The target was a probable sigma factor from Rhodococcus, containing region 2.

Target sequence: MNDDEVLAHRFEENRTHLSAVAYRMLGSISEAEDAVQEGWLRLSRAETSDVENLPGWLTTVVARVSCSTR

Starting nanobody, numbered sequentially along the chain: QVKLEESGGGLVQAGRSLRLSCAASEHSISNKALGWFRQAPGKERESVAVITSLGRFTSYADSVKGRFTISRDNAKKTLYLQMNSLKPEDTAVYYCAAYFGFNEYSASWGQGTQVTVSS

Backbone model:
């Protein structure tokens, strides 16, 4: 199991929560999905080996993406 | 299963451009992130570009930034890759993929289209 597979699994564990966060801010399922996908792209580009609270980090990223696209 | 069909590959001189297309058949891909991957002989498959479902966000491999542009047309269920300033090292089979999760194992892949760049 490589680091990319572990990272994808950790992201999937949070997907429902992240979608709900994005939806509450955006009011659109399609926009929420798009924002969550950007959260995933940012995670795949980030150095996250030292992040102690990955769910909180992801929530912040998705919220920022959702806010910036309004 | 989503059926994906790549097209637009061929033999092209270095420095020239090529546009790849990927058509989805019977299933909607409008809510999926889409990507292009490539595999050269004897090399591992590598991600080239990814685009989010509405097309607002993209990511590129460093080796193609500034030369390749990913885009999508959700009404036509089609993904595109515009490849400019092609180099011999871009020679590979190019695949499109639709992500049903966030790793390759949950992606649906096409058969690929060969791109060969000659000097």
């Amino acid at each position: 199991m490589n680091d990319d597979e572990v990272l994808a699994h950790r992201f999937e564990e949070n997907r429902t929560h992240l979608s709900a966060v994005a939806y509450r801010m955006l009011g659109s399922i399609s926009e929420a999905e798009d924002a969550v996908q950007e959260g995933w792209l940012r995670l795949s580009r980030a150095e996250t080996s030292d992040v102690e609270n990955l769910p909180g980090w992801l929530t912040t990223v998705v919220a920022r993406v959702s806010c910036s696209t309004r | 299963q989503v059926k994906l069909e790549e097209s637009g590959g061929g033999l092209v001189q270095a420095g020239r451009s090529l546009r790849l297309s990927c058509a989805a058949s019977e299933h909607s891909i409008s809510n999926k992130a889409l990507g292009w991957f490539r595999q050269a002989p004897g090399k591992e498959r590598e991600s080239v570009a990814v685009i989010t479902s509405l097309g607002r966000f993209t990511s590129y491999a460093d080796s193609v930034k500034g030369r390749f542009t990913i885009s999508r047309d959700n009404a036509k269920k089609t993904l595109y890759l515009q490849m400019n300033s092609l180099k011999p090292e871009d020679t590979a089979v190019y695949y499109c993929a639709a992500y049903f999760g966030f790793n390759e194992y949950s992606a649906s892949w096409g058969q690929g289209t060969q791109v060969t760049v000659s000097s």

All structures and binding effects described here were computed, and none was measured.

The first mutant, S53G with Y99W, ranked worse than the starting design. In the binder's CDR2, S53 had hydrogen-bonded to target D34 and Q37 through both backbone and side chain, and glycine kept only the backbone bonds. In CDR3, Y99 had rested against target W40, whereas tryptophan found no steady partner. Either loss could have contributed.

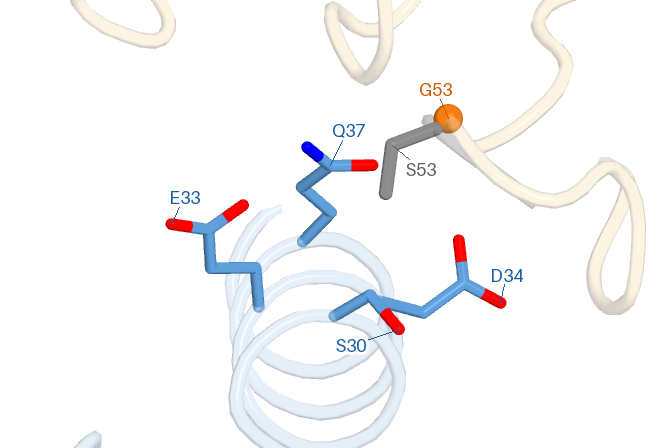
S53G near target D34 and Q37, with the old side chain in gray, the new one in orange and target residues in blue. Each close-up shows one of several predicted models, with close polar atoms joined by dashes; only those that persist from model to model count as bonds in the text.

With T52V and Y99G, predicted binding was far weaker. The binder's T52, in CDR2, had hydrogen-bonded to target D34 while touching Q37 and E38. Valine has threonine's shape but no hydroxyl, and glycine removed the ring at 99. The mutant could not be placed reliably on the target, so these losses were inferred from chemistry.

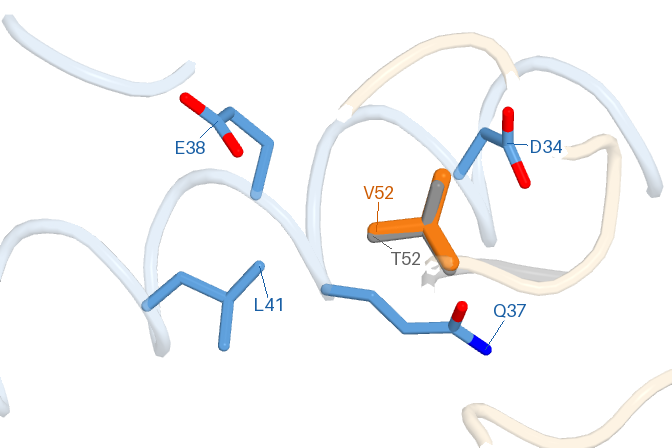
T52V beside target D34, Q37, E38 and L41.

A33P with Y99F ranked better and became the working design. Proline, in CDR1, touched target Q37 as alanine had, while F99 lacked tyrosine's steady contact with target W40. The contacts did not explain the gain, though proline may have stiffened the loop. The contact from position 99 appeared dispensable.

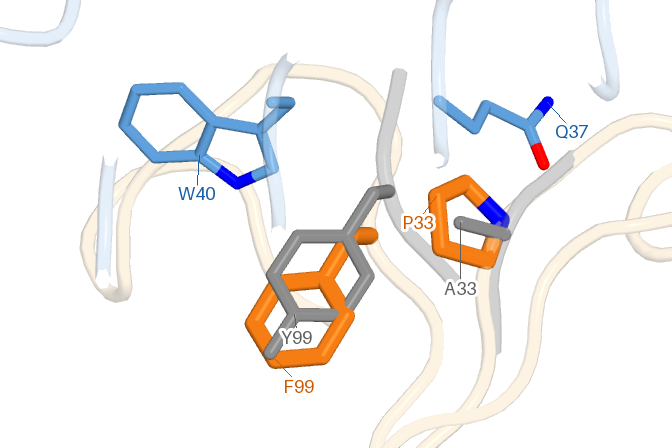
A33P and Y99F with target Q37 and W40.

Combining L54Y and S59V in CDR2 weakened predicted binding. Tyrosine kept leucine's contacts with target S30 and D34 but exchanged E31 for E33. Valine traded serine's hydrogen bond to target R45 for contact with L41 and R45. Nearby, binder N31 and S53 each lost a hydrogen bond, and new contacts elsewhere in the loop apparently did not compensate.

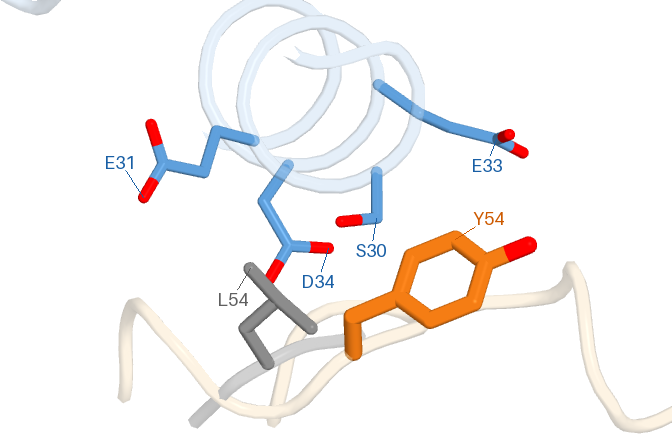
L54Y among target S30, E31, E33 and D34.

The mutant carrying P33H and S53I ranked worse. Histidine still touched target Q37. Isoleucine reached target E33 but, of serine's hydrogen bonds, kept only the backbone one to D34. A bulky, nonpolar side chain probably suited this polar spot poorly, although histidine may have shared the cost.

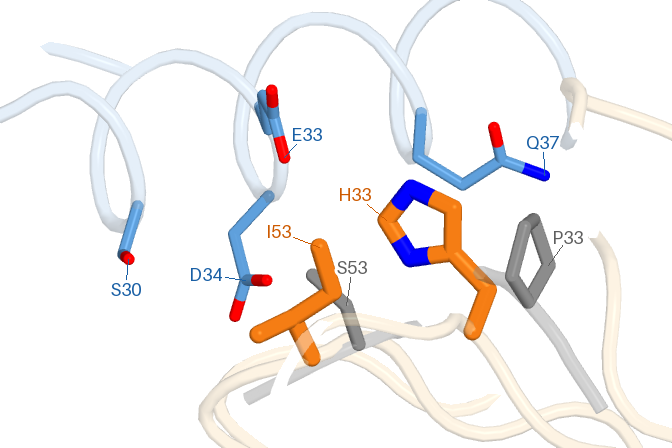
S53I and P33H near target E33, D34 and Q37.

F57Y with F102Y left the ranking about the same, and neither was kept. In CDR2, Y57 preserved the ring's contacts with target D34, E38 and V65 and hydrogen-bonded to T69. In CDR3, Y102 stayed against target F11 and W40, gaining a backbone bond to W40 but losing E12, R15 and Q37. The added hydroxyls were tolerated together, perhaps because gains and losses cancelled.

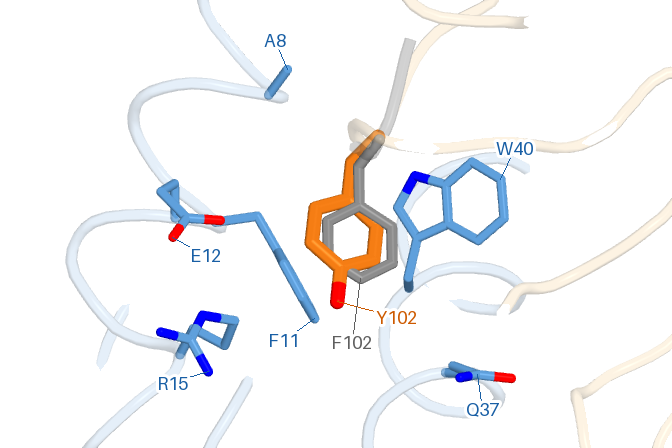
F102Y with target F11, E12, R15, Q37 and W40.

Predicted binding became much weaker with R56E and Y105T. The binder's R56, in CDR2, had formed a salt bridge with target D34 and a hydrogen bond to the backbone of E31. Glutamate would bring negative charge to these two acids, a likely source of repulsion. Threonine also removed the CDR3 ring that had touched target E5. No dependable binding arrangement emerged.

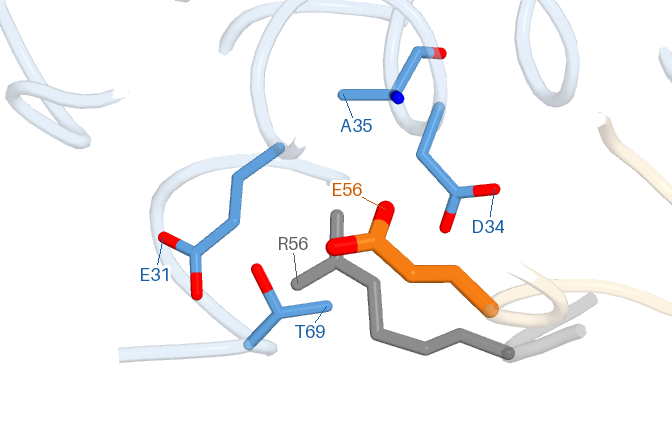
R56E, overlaid on the earlier design's pose, near target E31, D34 and T69.

T52N with F102M also ranked far worse, and its position on the target was uncertain. Asparagine changed the shape of the binder's hydrogen-bond donor beside target D34. Methionine replaced a ring that had touched target F11, E12, R15, Q37 and W40, a broad surface that a flexible chain might cover less well.

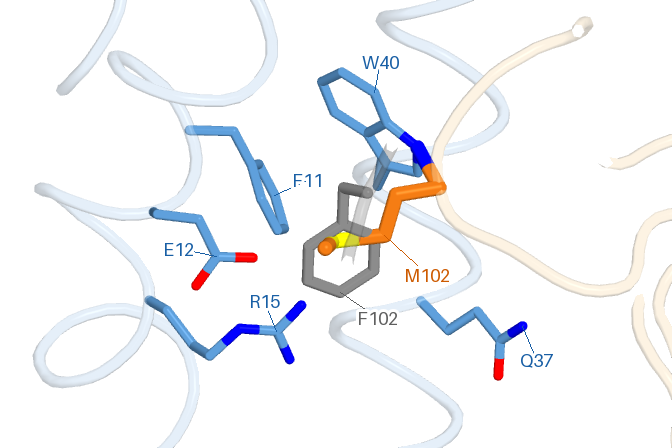
F102M among target F11, E12, R15, Q37 and W40.

For N31D with R56T, the ranking was much worse. In CDR1, aspartate kept the backbone hydrogen bond to target Q37. T56 hydrogen-bonded to target D34 but lost arginine's salt bridge and its reach to E31 and T69. Both mutations made the binder more negative, which plausibly hurt against this acidic surface.

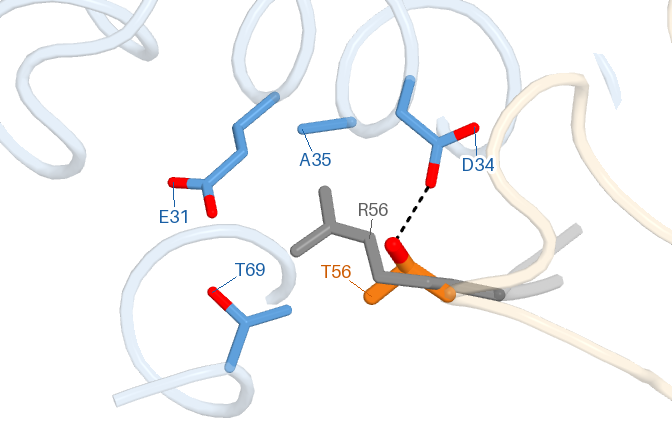
R56T beside target E31, D34 and T69.

P33A with R56S gave weaker predicted binding. Alanine still touched target Q37, and S56, like threonine, offered only a hydrogen bond to target D34. Binder S53 also lost its side-chain bond to D34, and F57 its contact with target T69. A short, neutral residue seemed a poor substitute for arginine, though removing proline may have mattered too.

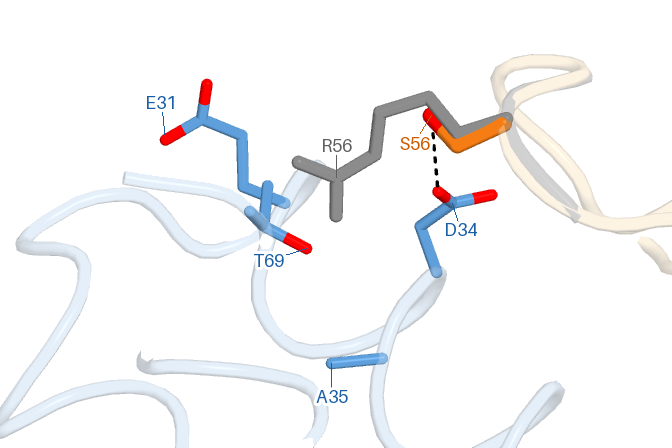
R56S with target E31, D34 and T69.

The pair T52K and F57T ranked far worse, leaving no trustworthy model of the complex. Lysine might seem to suit target D34 and E38, but it was probably too long for threonine's place. T57 meanwhile removed the ring that had spanned target D34, E38, V65 and T69.

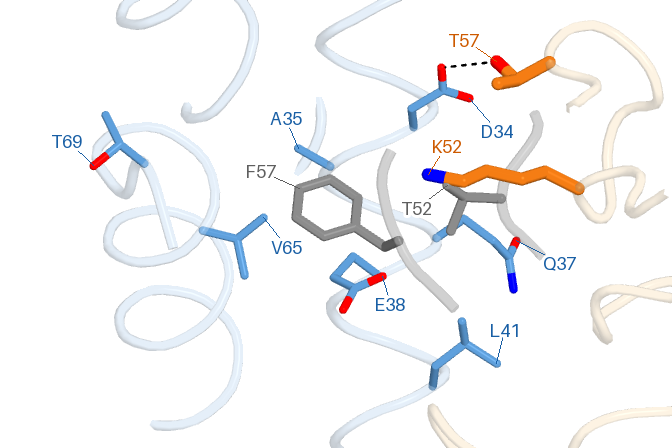
T52K and F57T near target D34, Q37, E38, V65 and T69.

With N31T and P33L, predicted binding was stronger, and this mutant became the working design. T31 kept the backbone hydrogen bond to target Q37. L33 touched Q37 as proline had and also reached target L41. That added hydrophobic contact was a plausible reason for the gain, but neither mutation was tested alone.

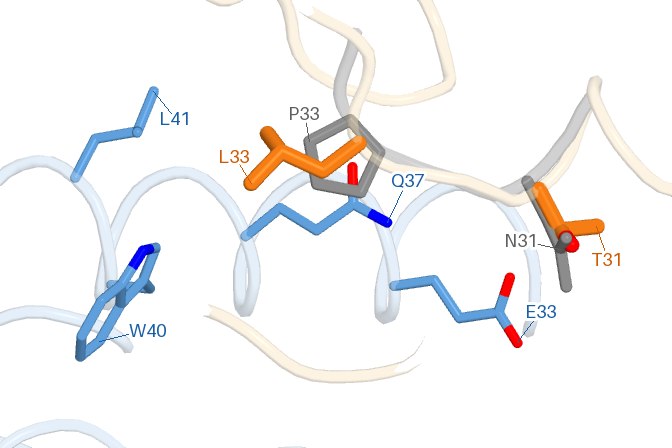
P33L and N31T with target Q37, W40 and L41.

T31I with F102I ranked much worse than this new working design and could not be positioned with confidence. The binder's T31 had bonded to target Q37 through its backbone, which isoleucine could in principle also do. Losing the F102 ring from beside target F11 and W40 was therefore the likelier problem.

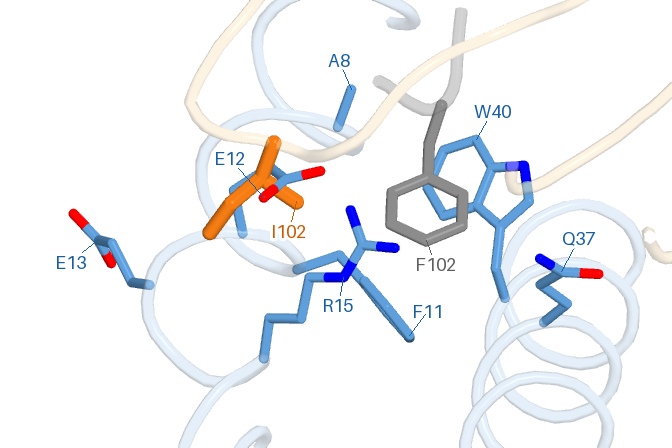
F102I, overlaid on the earlier design's pose, near target F11, R15 and W40.

Far weaker predicted binding followed T31S and R56F, again without a reliable placement. Serine was a small change at a residue that bonded to target Q37 by its backbone. R56 now lay against target E31 and D34 without a salt bridge, but its positive charge presumably still suited those acids better than a nonpolar ring.

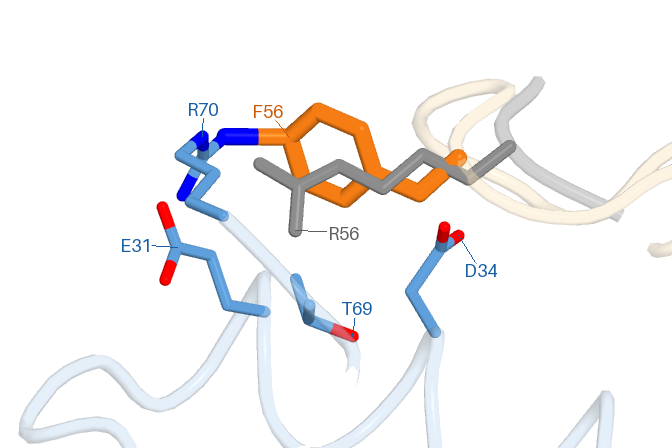
R56F beside target E31, D34 and T69.

The mutant with T52S and Y105E ranked worse. Serine kept the hydrogen bond to target D34 but lost contact with Q37 and E38, suggesting a role for threonine's methyl group. Glutamate gave up tyrosine's hydrogen bond to target N2 and placed a like charge beside target E5.

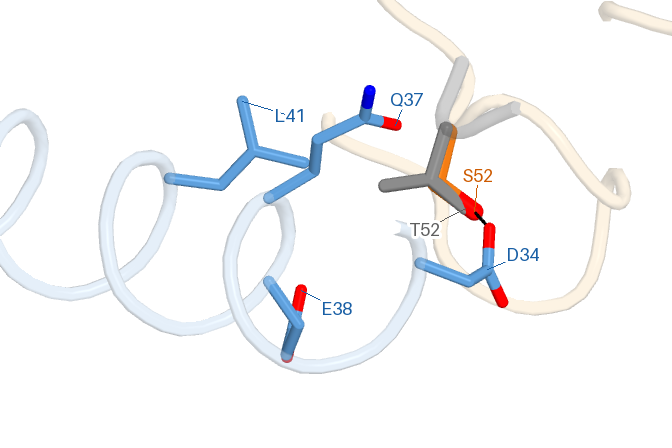
T52S with target D34, Q37 and E38.

L33Y together with F57P made predicted binding much weaker, and no convincing complex was found. Tyrosine may have been too large for leucine's place against target Q37 and L41. Proline removed the ring contacts with target D34, E38, V65 and T69 and could have distorted CDR2.

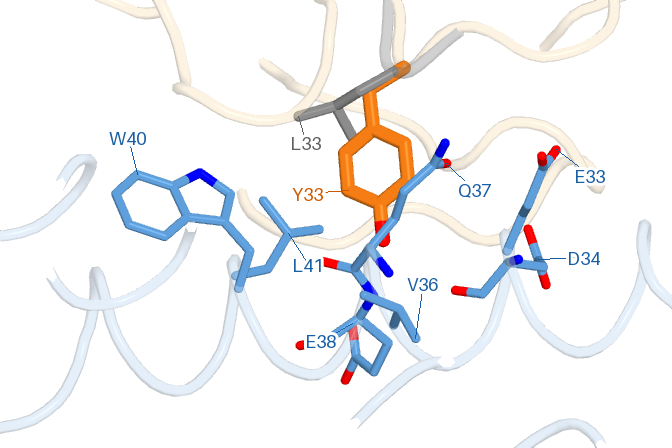
L33Y, overlaid on the earlier design's pose, near target Q37, W40 and L41.

F57V with N103H ranked far worse. Valine touched only target E38, losing D34, V65 and T69, and binder T52 lost its own contact with E38. In CDR3, histidine touched target D4 and E5 in place of asparagine's partner, A8. The shrunken contact at 57 suggested that a hydrophobic residue there also needed size.

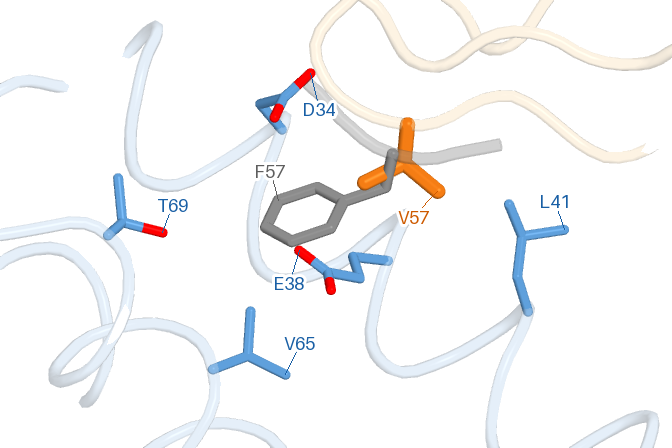
F57V among target D34, E38, V65 and T69.

Predicted binding was also far weaker for T52N with N103Y. Asparagine hydrogen-bonded to both the side chain and backbone of target D34 but lost E38, while binder R56 lost contact with target E31 and D34. Y103 kept target A8 and added N2, D4 and E5. The extra contacts did not help overall, possibly because asparagine disturbed CDR2.

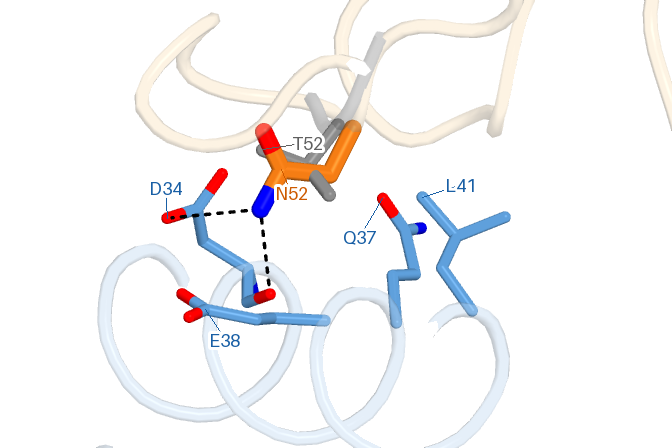
T52N beside target D34, Q37 and E38.

L33A with F100K ranked worse. Alanine kept target Q37 but no longer reached L41, consistent with a benefit from leucine. In CDR3, F100 had had no steady partner, and lysine only grazed target R15, another positive residue.

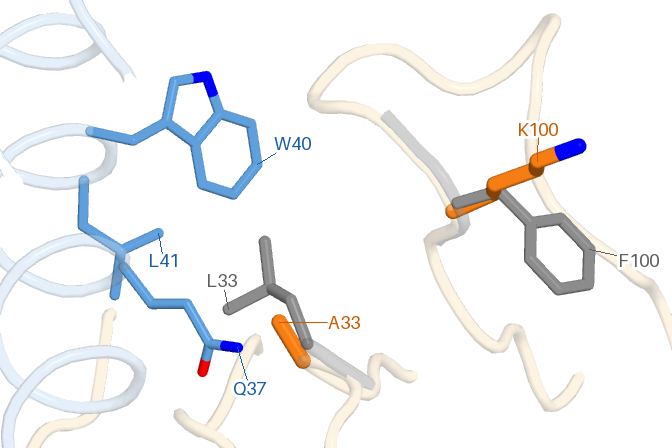
L33A and F100K with target Q37, W40 and L41.

The best design overall carried N31T, A33L and Y99F relative to the start. It ranked better than the starting nanobody, and its interface was predicted with moderate confidence.

Final sequence: QVKLEESGGGLVQAGRSLRLSCAASEHSISTKLLGWFRQAPGKERESVAVITSLGRFTSYADSVKGRFTISRDNAKKTLYLQMNSLKPEDTAVYYCAAFFGFNEYSASWGQGTQVTVSS

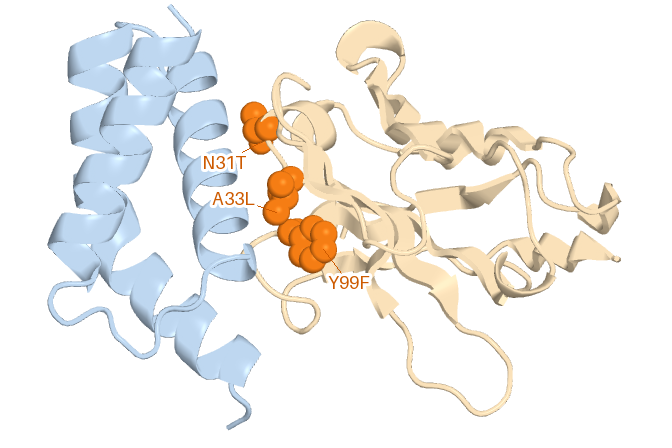
The whole final complex, with the target in pale blue, the binder in pale orange and side chains that differ from the start as orange spheres.

Because mutations came in pairs, the preference at each position remained an inference. The predictions favored a binder centered on target D34 and Q37, with small hydroxyl-bearing residues, T52 and S53, supplying hydrogen bonds and R56 lying beside target E31 and D34. Around this polar core, they favored leucine at binder position 33 to reach target L41, an aromatic ring at 57 to span E38, V65 and T69, and another at 102 against F11 and W40. Phenylalanine served at both ring positions, and tyrosine did about as well. They disfavored replacing T52 or R56, stripping the hydroxyl from position 53, losing either ring, and adding negative charge near the target's acidic residues.